Client: The target is the copper chaperone CopZ from Chryseolinea, possibly just one domain of it.

Target sequence: MRNTAYGISNNLENHPMKGTYMNEISPDIHVFKTNIGFAHDVKKISPILGEESRIKKWSVDVEDVDNVLRVEAHRIEPTEIISLITQCGYSCEELTD

Starting nanobody, numbered sequentially: QVQLVESGGGVVQPGRSLRLSCAASGSTSSIIEMGWYRQAPGKQRELVASINVKDGSTNYADSVKGRFTISRDNSKNTMYLQMNSLKPEDTAVYYCYALARLRGPGGSPFITLYWGQGTQVTVSS

This is the structural model for those sequences.
């Protein structure tokens, strides 16, 4: 798996693809509307997200009117991510589609 | 995008010193702040010290003020934490972090934070 970006790279990578290897494929992408609008807000959520081993990457679009939080993760439900963010004192709701 | 490698941890007696290093590589021009968090067993990660990449300003947790000094060598993309007068309560895994402002496709800015893998500091007699 690999394949076109074979042997990659940066952070997702050295992984294969067959049935039992499905856990080695790309993580799920979850997106949320939030009020995380400034660098200090990002620093406040970072330890909580960093302690969650199922979360692989995340980022916040600070210029978006919705301050979209994007989370790449394995086997974590959006409601769990919402709970982590709201426990830090921020609003968080899933952007579905 | 940014990789961070910590070094310098170890076991020391109370009152001694250690110096931690954090080397950054990858998209290092995106970094706007670097610093250290620590995590003792059973506790959440807490901010220890930070340094602003542009103006060099620093910030410290009250528990380490006067004992710890953060600094940075721009030519090596390396940040340091000098830890003096170490106490048993400083025992923790120390994590280097880098706060980054990046642009995605179409120029949309986003902020994220990268972590190192951590280095253990143990202060015991």
């Amino acid at each position: 798996m690999r394949n076109t970006a074979y042997g990659i790279s940066n952070n997702l990578e050295n992984h294969p693809m067959k049935g039992t290897y499905m856990n080695e494929i790309s993580p799920d992408i979850h997106v949320f509307k939030t009020n995380i609008g400034f660098a200090h807000d990002v620093k406040k959520i970072s330890p909580i997200l960093g302690e969650e081993s199922r979360i692989k990457k995340w980022s916040v679009d600070v210029e978006d009117v919705d301050n979209v939080l994007r989370v790449e993760a394995h086997r974590i439900e959006p409601t769990e991510i919402i709970s982590l963010i709201t426990q830090c004192g921020y609003s968080c709701e899933e952007l579905t589609d | 995008q940014v990789q961070l490698v910590e070094s310098g941890g170890g076991v020391v007696q109370p009152g001694r010193s250690l110096r931690l290093s954090c080397a950054a590589s990858g998209s290092t021009s995106s970094i706007i702040e670097m610093g250290w968090y620590r995590q003792a067993p059973g506790k959440q990660r807490e901010l220890v010290a930070s340094i602003n990449v542009k103006d060099g300003s620093t910030n410290y947790a009250d528990s380490v003020k006067g004992r710890f000094t953060i600094s940075r060598d721009n030519s090596k993309n390396t940040m340091y934490l000098q830890m003096n007068s170490l106490k048993p309560e400083d025992t923790a895994v120390y994590y280097c972090y880098a706060l980054a402002r990046l642009r995605g496709p179409g120029g949309s800015p986003f902020i994220t934070l990268y972590w190192g893998q951590g280095t253990q500091v143990t202060v015991s007699s």

Consultant: All the structures and binding effects here are computed, not measured.

Client: Is Thr112→Ser, in the binder's CDR3, expected to raise or lower affinity?

Consultant: It is expected to lower it. Thr112 hydrogen-bonds to the backbone of the target's Trp58 and rests against Ser59. Serine yields no reliable pose, so threonine's methyl group may help hold this stretch in shape.

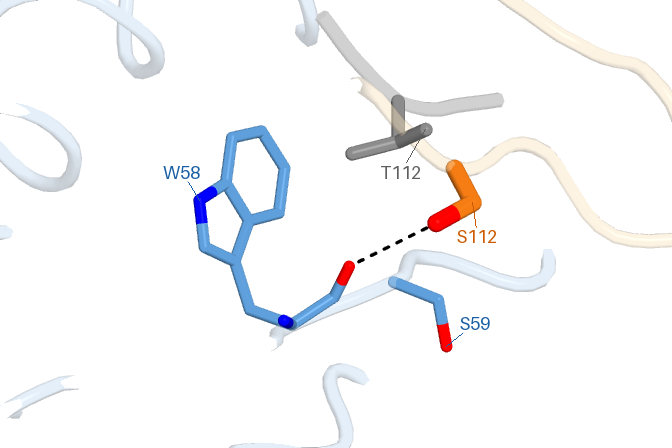
Thr112→Ser beside Trp58 and Ser59, with the old side chain gray, the new orange and target residues blue. The close-ups each come from a single predicted structure, whose polar contacts are dashed; the text goes by what most predictions agree on, which may be fewer bonds.

Client: How does Phe110→Tyr with Leu113→Tyr fare against the baseline?

Consultant: Worse, by prediction. In CDR3, Phe110 touches the target's Ser59, and Leu113 nestles among Lys43, Ser46 and Trp58. Tyrosine may crowd that niche, but the placement is uncertain and either replacement could be responsible.

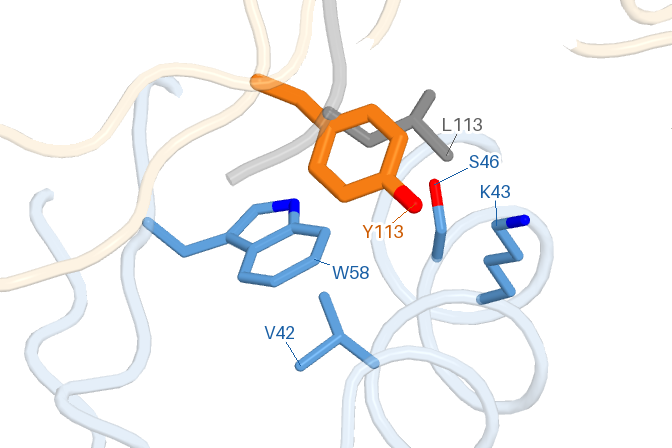
Leu113→Tyr with the target's Val42, Lys43, Ser46 and Trp58.

Client: Does Phe110→Thr give the target a stronger partner?

Consultant: Yes, a stronger predicted partner, and our new baseline. The binder shifts, and position 110 trades the target's Ser59 for Val60 and Asp61. A small, branched side chain probably suits this strand.

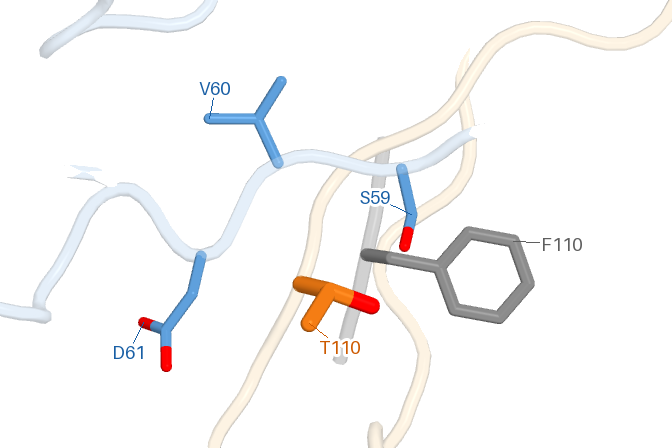
Phe110→Thr with the target's Ser59, Val60 and Asp61.

Client: Would Leu113→Gln be worth keeping?

Consultant: No, predicted binding declines sharply, with no dependable pose. Glutamine is longer and more flexible, and probably fits poorly where leucine meets the target's Lys43, Ser46 and Trp58.

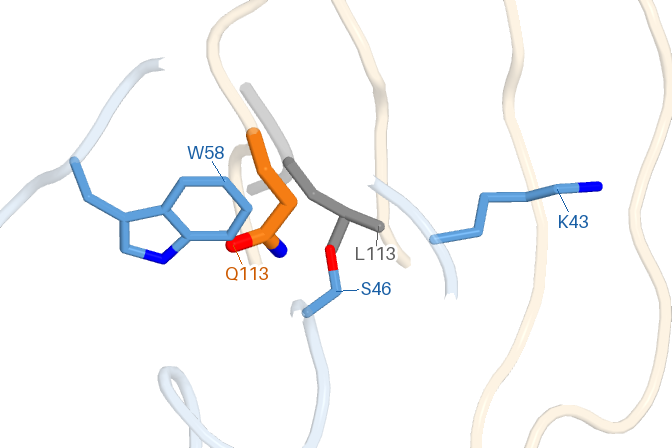
Leu113→Gln with the target's Lys43, Ser46 and Trp58.

Client: With Glu33→Ser in CDR1, would the binder hold on more firmly?

Consultant: No, far less firmly in the model. Glu33 forms a salt bridge with the target's Lys43. Serine is short and uncharged, and no convincing complex emerges, suggesting that the charge pair anchors the binder.

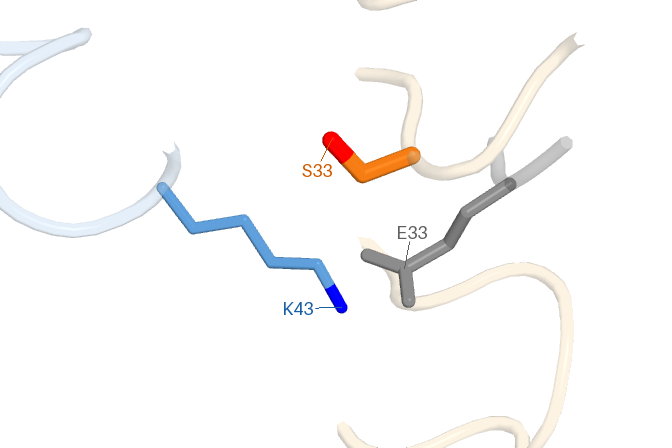
Glu33→Ser with the target's Lys43.

Client: Is Leu113→Thr bad news for binding?

Consultant: No, good news: predicted binding rises, and this step carries forward. Threonine gives up the target's Lys43, stays against Ser46 and Trp58, and adds a hydrogen bond to Ser46. A compact polar residue seems to suit the niche. Elsewhere, the binder's Leu47 takes over from Leu99 against Lys43, and its Gln39 loses a hydrogen bond to the target's Glu51.

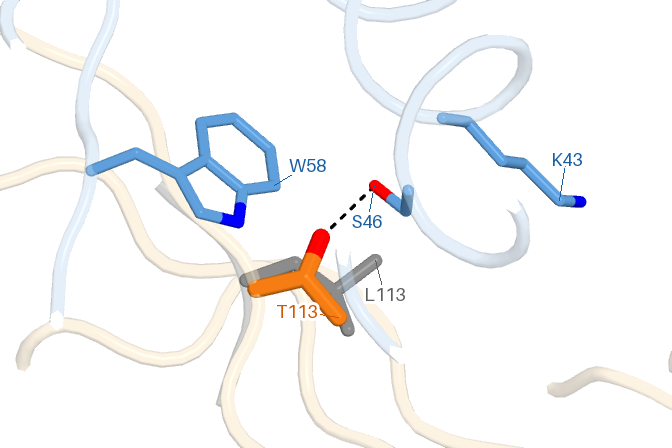
Leu113→Thr with the target's Lys43, Ser46 and Trp58.

Client: Should Ser108→Arg with Pro109→Asn, both in CDR3, enhance or reduce affinity?

Consultant: They are expected to enhance it, and both join the baseline. Ser108 hydrogen-bonds to the target's Asp61, whereas arginine forms salt bridges with Asp61 and Asp64 and a hydrogen bond to Tyr6. Asn109 adds hydrogen bonds to the target's Glu63, which proline merely touches. Both plausibly complement this acidic patch, though their shares can't be separated.

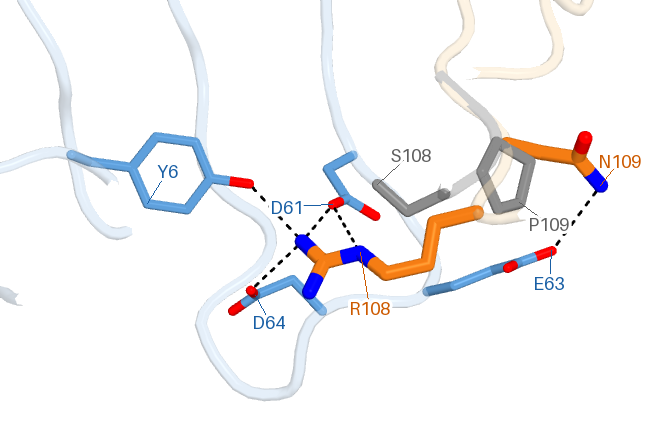
Ser108→Arg and Pro109→Asn with the target's Tyr6, Asp61, Glu63 and Asp64.

Client: How does Tyr97→Asp with Asn109→Arg compare?

Consultant: About equally in the prediction, so the baseline stays. Position 97, at the base of CDR3, goes from grazing the target's Lys43 to grazing Ser46. Arg109 exchanges hydrogen bonds to Glu63 for a salt bridge, perhaps an even trade.

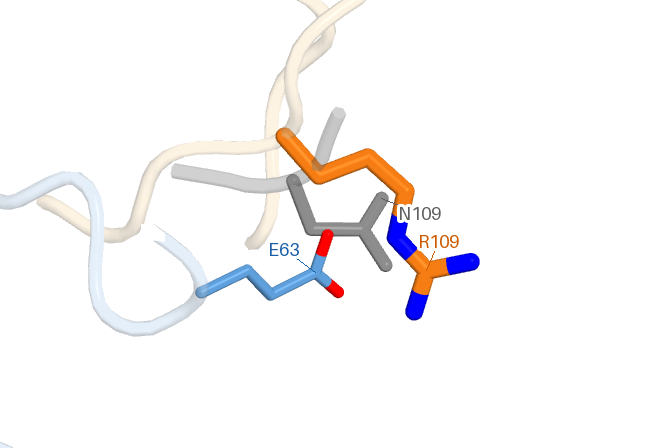
Asn109→Arg with the target's Glu63.

Client: Do Leu99→Phe, Gly104→Asp and Ile111→Leu, all in CDR3, make a stronger partner?

Consultant: Yes, a stronger one as computed, and we keep all three. Leu99 touches only the target's Val42, while phenylalanine covers Ala39, Val42 and Lys43 on the helix. Leu111 retains isoleucine's contacts with Ala39, Val42 and Val62 and its backbone hydrogen bond to Val60. Position 104 makes no lasting contact either way. The binder's Glu33, Leu47 and Ser50 lose contacts with Lys43, though the salt bridge survives. The ring's wider coverage is a plausible cause, but this step doesn't isolate it.

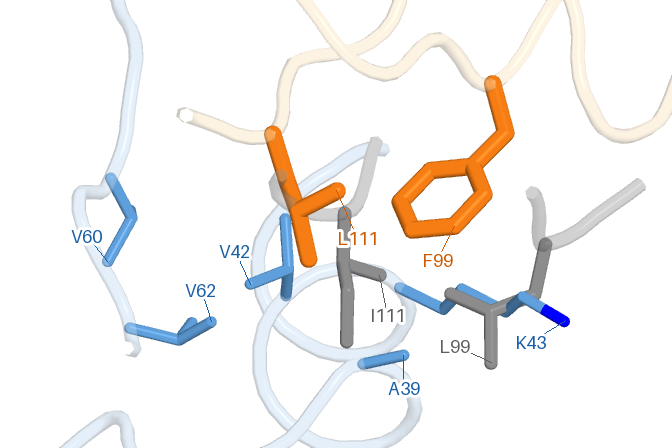
Leu99→Phe and Ile111→Leu with the target's Ala39, Val42, Lys43, Val60 and Val62.

Client: Is Phe99→Tyr worth adopting?

Consultant: No, modelled binding drops steeply. Tyrosine keeps the target's Val42 and Lys43 but loses Ala39, and a new contact between the binder's Gln39 and the target's Glu51 doesn't compensate. The hydroxyl may be unwelcome on this nonpolar patch.

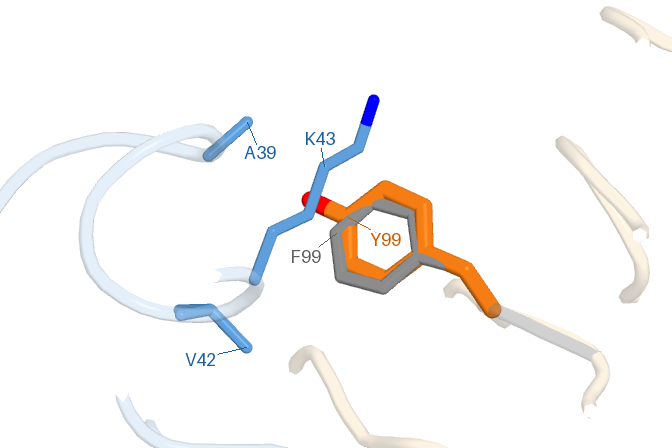
Phe99→Tyr with the target's Ala39, Val42 and Lys43.

Client: Would Arg108→Ser, Thr110→Phe and Leu111→Ile together tighten the grip?

Consultant: No, the predicted grip loosens. Ser108 only brushes the target's Asp61, and both salt bridges disappear. Phe110 touches Ser59 in place of Val60 while keeping Asp61, and position 111 keeps its contacts. The lost charge and the returning ring may both contribute.

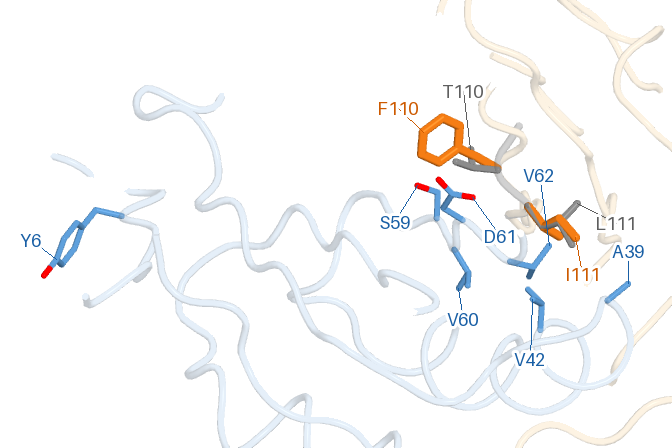
Thr110→Phe and Leu111→Ile with target residues including Ala39, Val42, Ser59, Val60, Asp61 and Val62.

Client: Does Phe99→Pro with Thr110→Phe spell trouble?

Consultant: Yes, predicted binding suffers. Proline leaves the target's Ala39, Val42 and Lys43, while Phe110 meets Val60 and Asp61 as threonine does. That points toward the lost helix contacts without clearing Phe110.

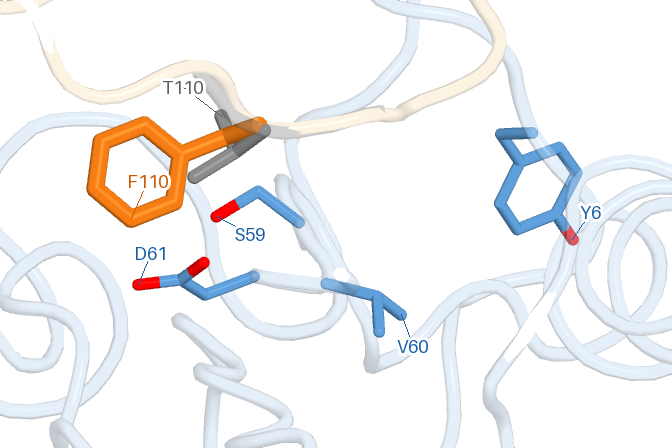
Thr110→Phe with the target's Tyr6, Ser59, Val60 and Asp61.

Client: Is Phe99→Ser likely to raise or lower affinity?

Consultant: It is expected to lower it greatly. Serine makes no lasting contact where the ring covers the target's Ala39, Val42 and Lys43. As a lone replacement, it supports the need for nonpolar bulk here.

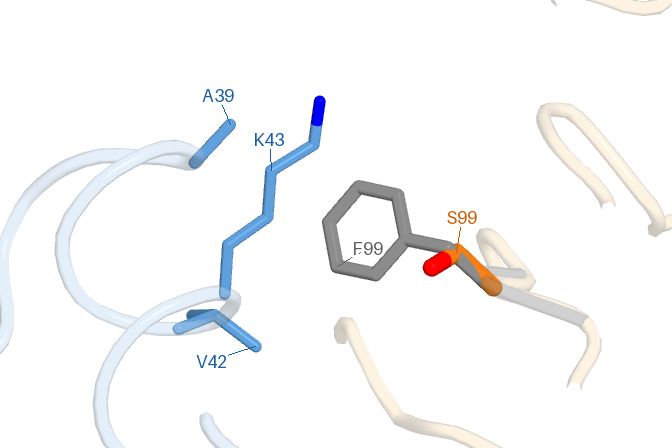
Phe99→Ser with the target's Ala39, Val42 and Lys43.

Client: How does Arg101→Phe with Arg108→Tyr fare?

Consultant: Far worse in the model, with no trustworthy pose. Arg101, in CDR3, has no stable target contact, but Arg108 pairs with the target's Asp61 and Asp64. Losing positive charge near those acids may explain it, though Phe101 could also disturb the loop.

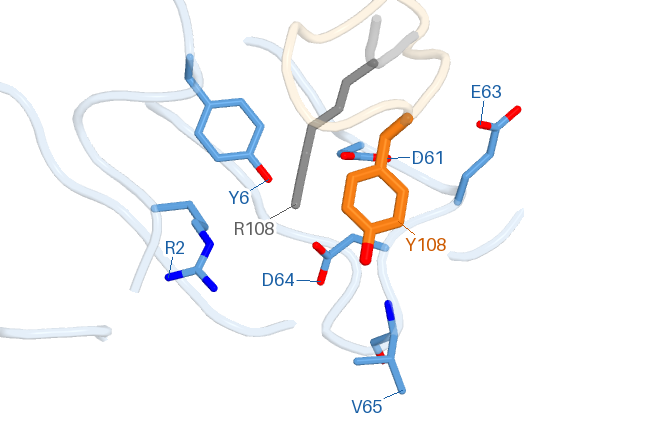
Arg108→Tyr, laid onto the baseline's pose, with target residues including Tyr6, Asp61, Glu63 and Asp64.

Client: Do Asp104→Thr and Arg108→Ile give a stronger partner?

Consultant: No, a weaker one by prediction. Position 104 remains out of steady contact, and isoleucine abandons the target's Asp61 and Asp64. The binder's Asn109 gains a backbone hydrogen bond to Val62, apparently too little to replace the salt bridges.

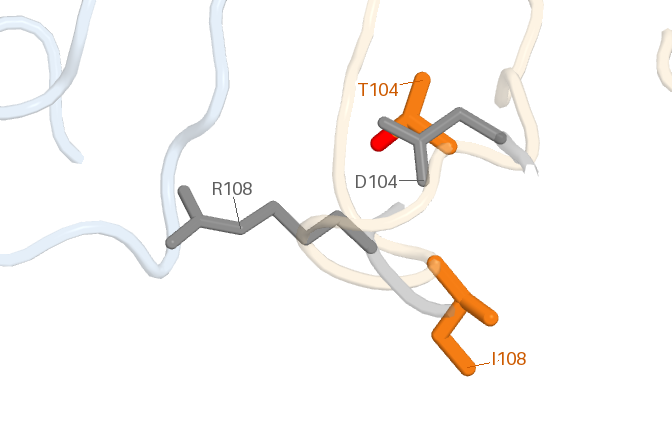
Asp104→Thr and Arg108→Ile, with the baseline laid onto the new pose and no target residue near enough to draw.

Client: Would Glu33→Gly with Thr112→Val be worth keeping?

Consultant: No, computed binding falls sharply and the pose is unresolved. Glycine cannot pair with the target's Lys43, and valine lacks the hydroxyl that threonine offers beside Trp58's backbone. Either loss could matter.

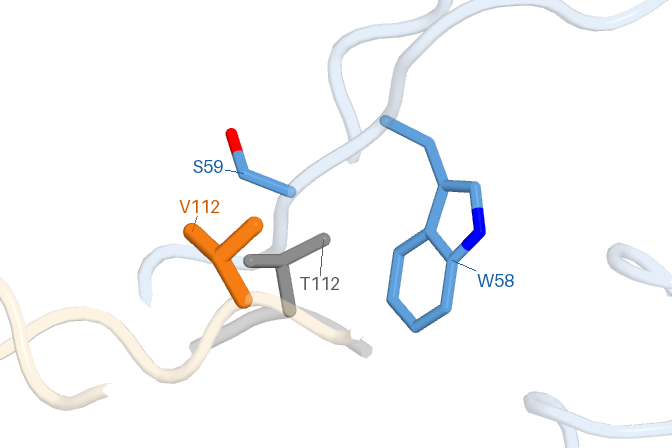
Thr112→Val, laid onto the baseline's pose, with the target's Trp58 and Ser59.

Client: With Thr112→Met and Thr113→Ser, would the binder hold more firmly?

Consultant: No, much less firmly, as modelled. Met112 still touches the target's Ser59 but loses the hydrogen bond to Trp58. Ser113 keeps its hydrogen bond to Ser46 but no longer rests against Ser46 or Trp58. Each threonine seems to supply both bonding and snug fit, which new contacts from the binder's Gln39 and Tyr97 don't replace.

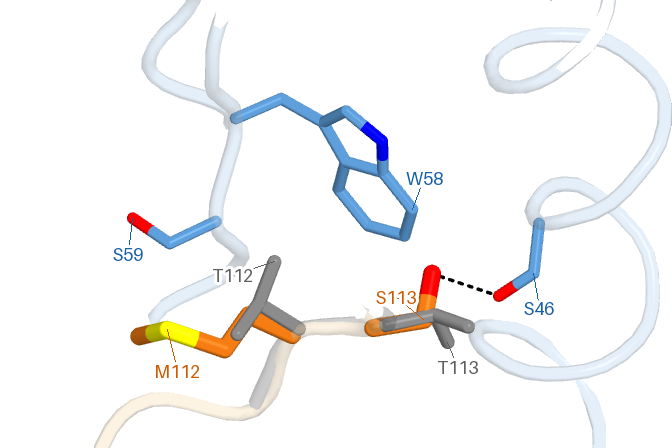
Thr112→Met and Thr113→Ser with the target's Ser46, Trp58 and Ser59.

Client: Which design is best overall?

Consultant: The baseline carrying Leu99→Phe, Gly104→Asp, Ser108→Arg, Pro109→Asn, Phe110→Thr, Ile111→Leu and Leu113→Thr. It is predicted to bind far better than the starting nanobody, with a confidently modelled interface.

Its sequence: QVQLVESGGGVVQPGRSLRLSCAASGSTSSIIEMGWYRQAPGKQRELVASINVKDGSTNYADSVKGRFTISRDNSKNTMYLQMNSLKPEDTAVYYCYAFARLRDPGGRNTLTTYWGQGTQVTVSS

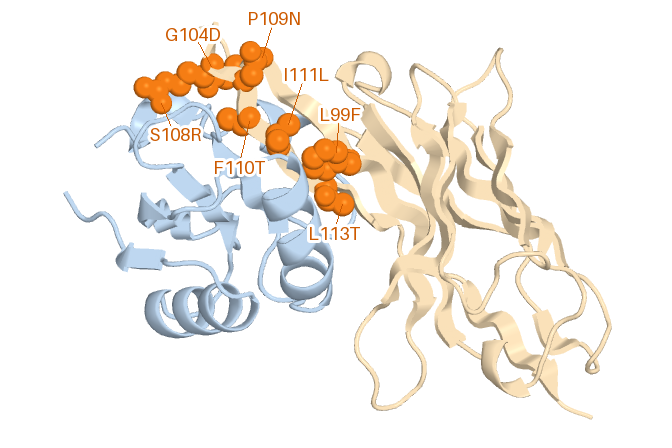
The whole final complex, with the target pale blue, the binder pale orange and side chains that differ from the start as orange spheres.

Client: What does this target want from a binder?

Consultant: The predictions favor nonpolar cover with a charge pair on either side. The binder's Phe99 covers the target's Ala39, Val42 and Lys43, while leucine or isoleucine at 111 meets Ala39, Val42 and Val62. Acidic Glu33 pairs with the target's Lys43, and basic Arg108 with Asp61 and Asp64.

Along the target's strand, they favor the binder's threonines: Thr110 against Val60 and Asp61, Thr112 bonded to Trp58's backbone, and Thr113 between Ser46 and Trp58. The framework's Tyr37, Arg45 and Trp115, never varied, meet the target's helix from Ser46 to Glu51.

The predictions argue against removing either charge, putting tyrosine or small residues at 99, restoring phenylalanine at 110, replacing Thr112, or placing long side chains at 113, although some of those cautions rest on combined replacements.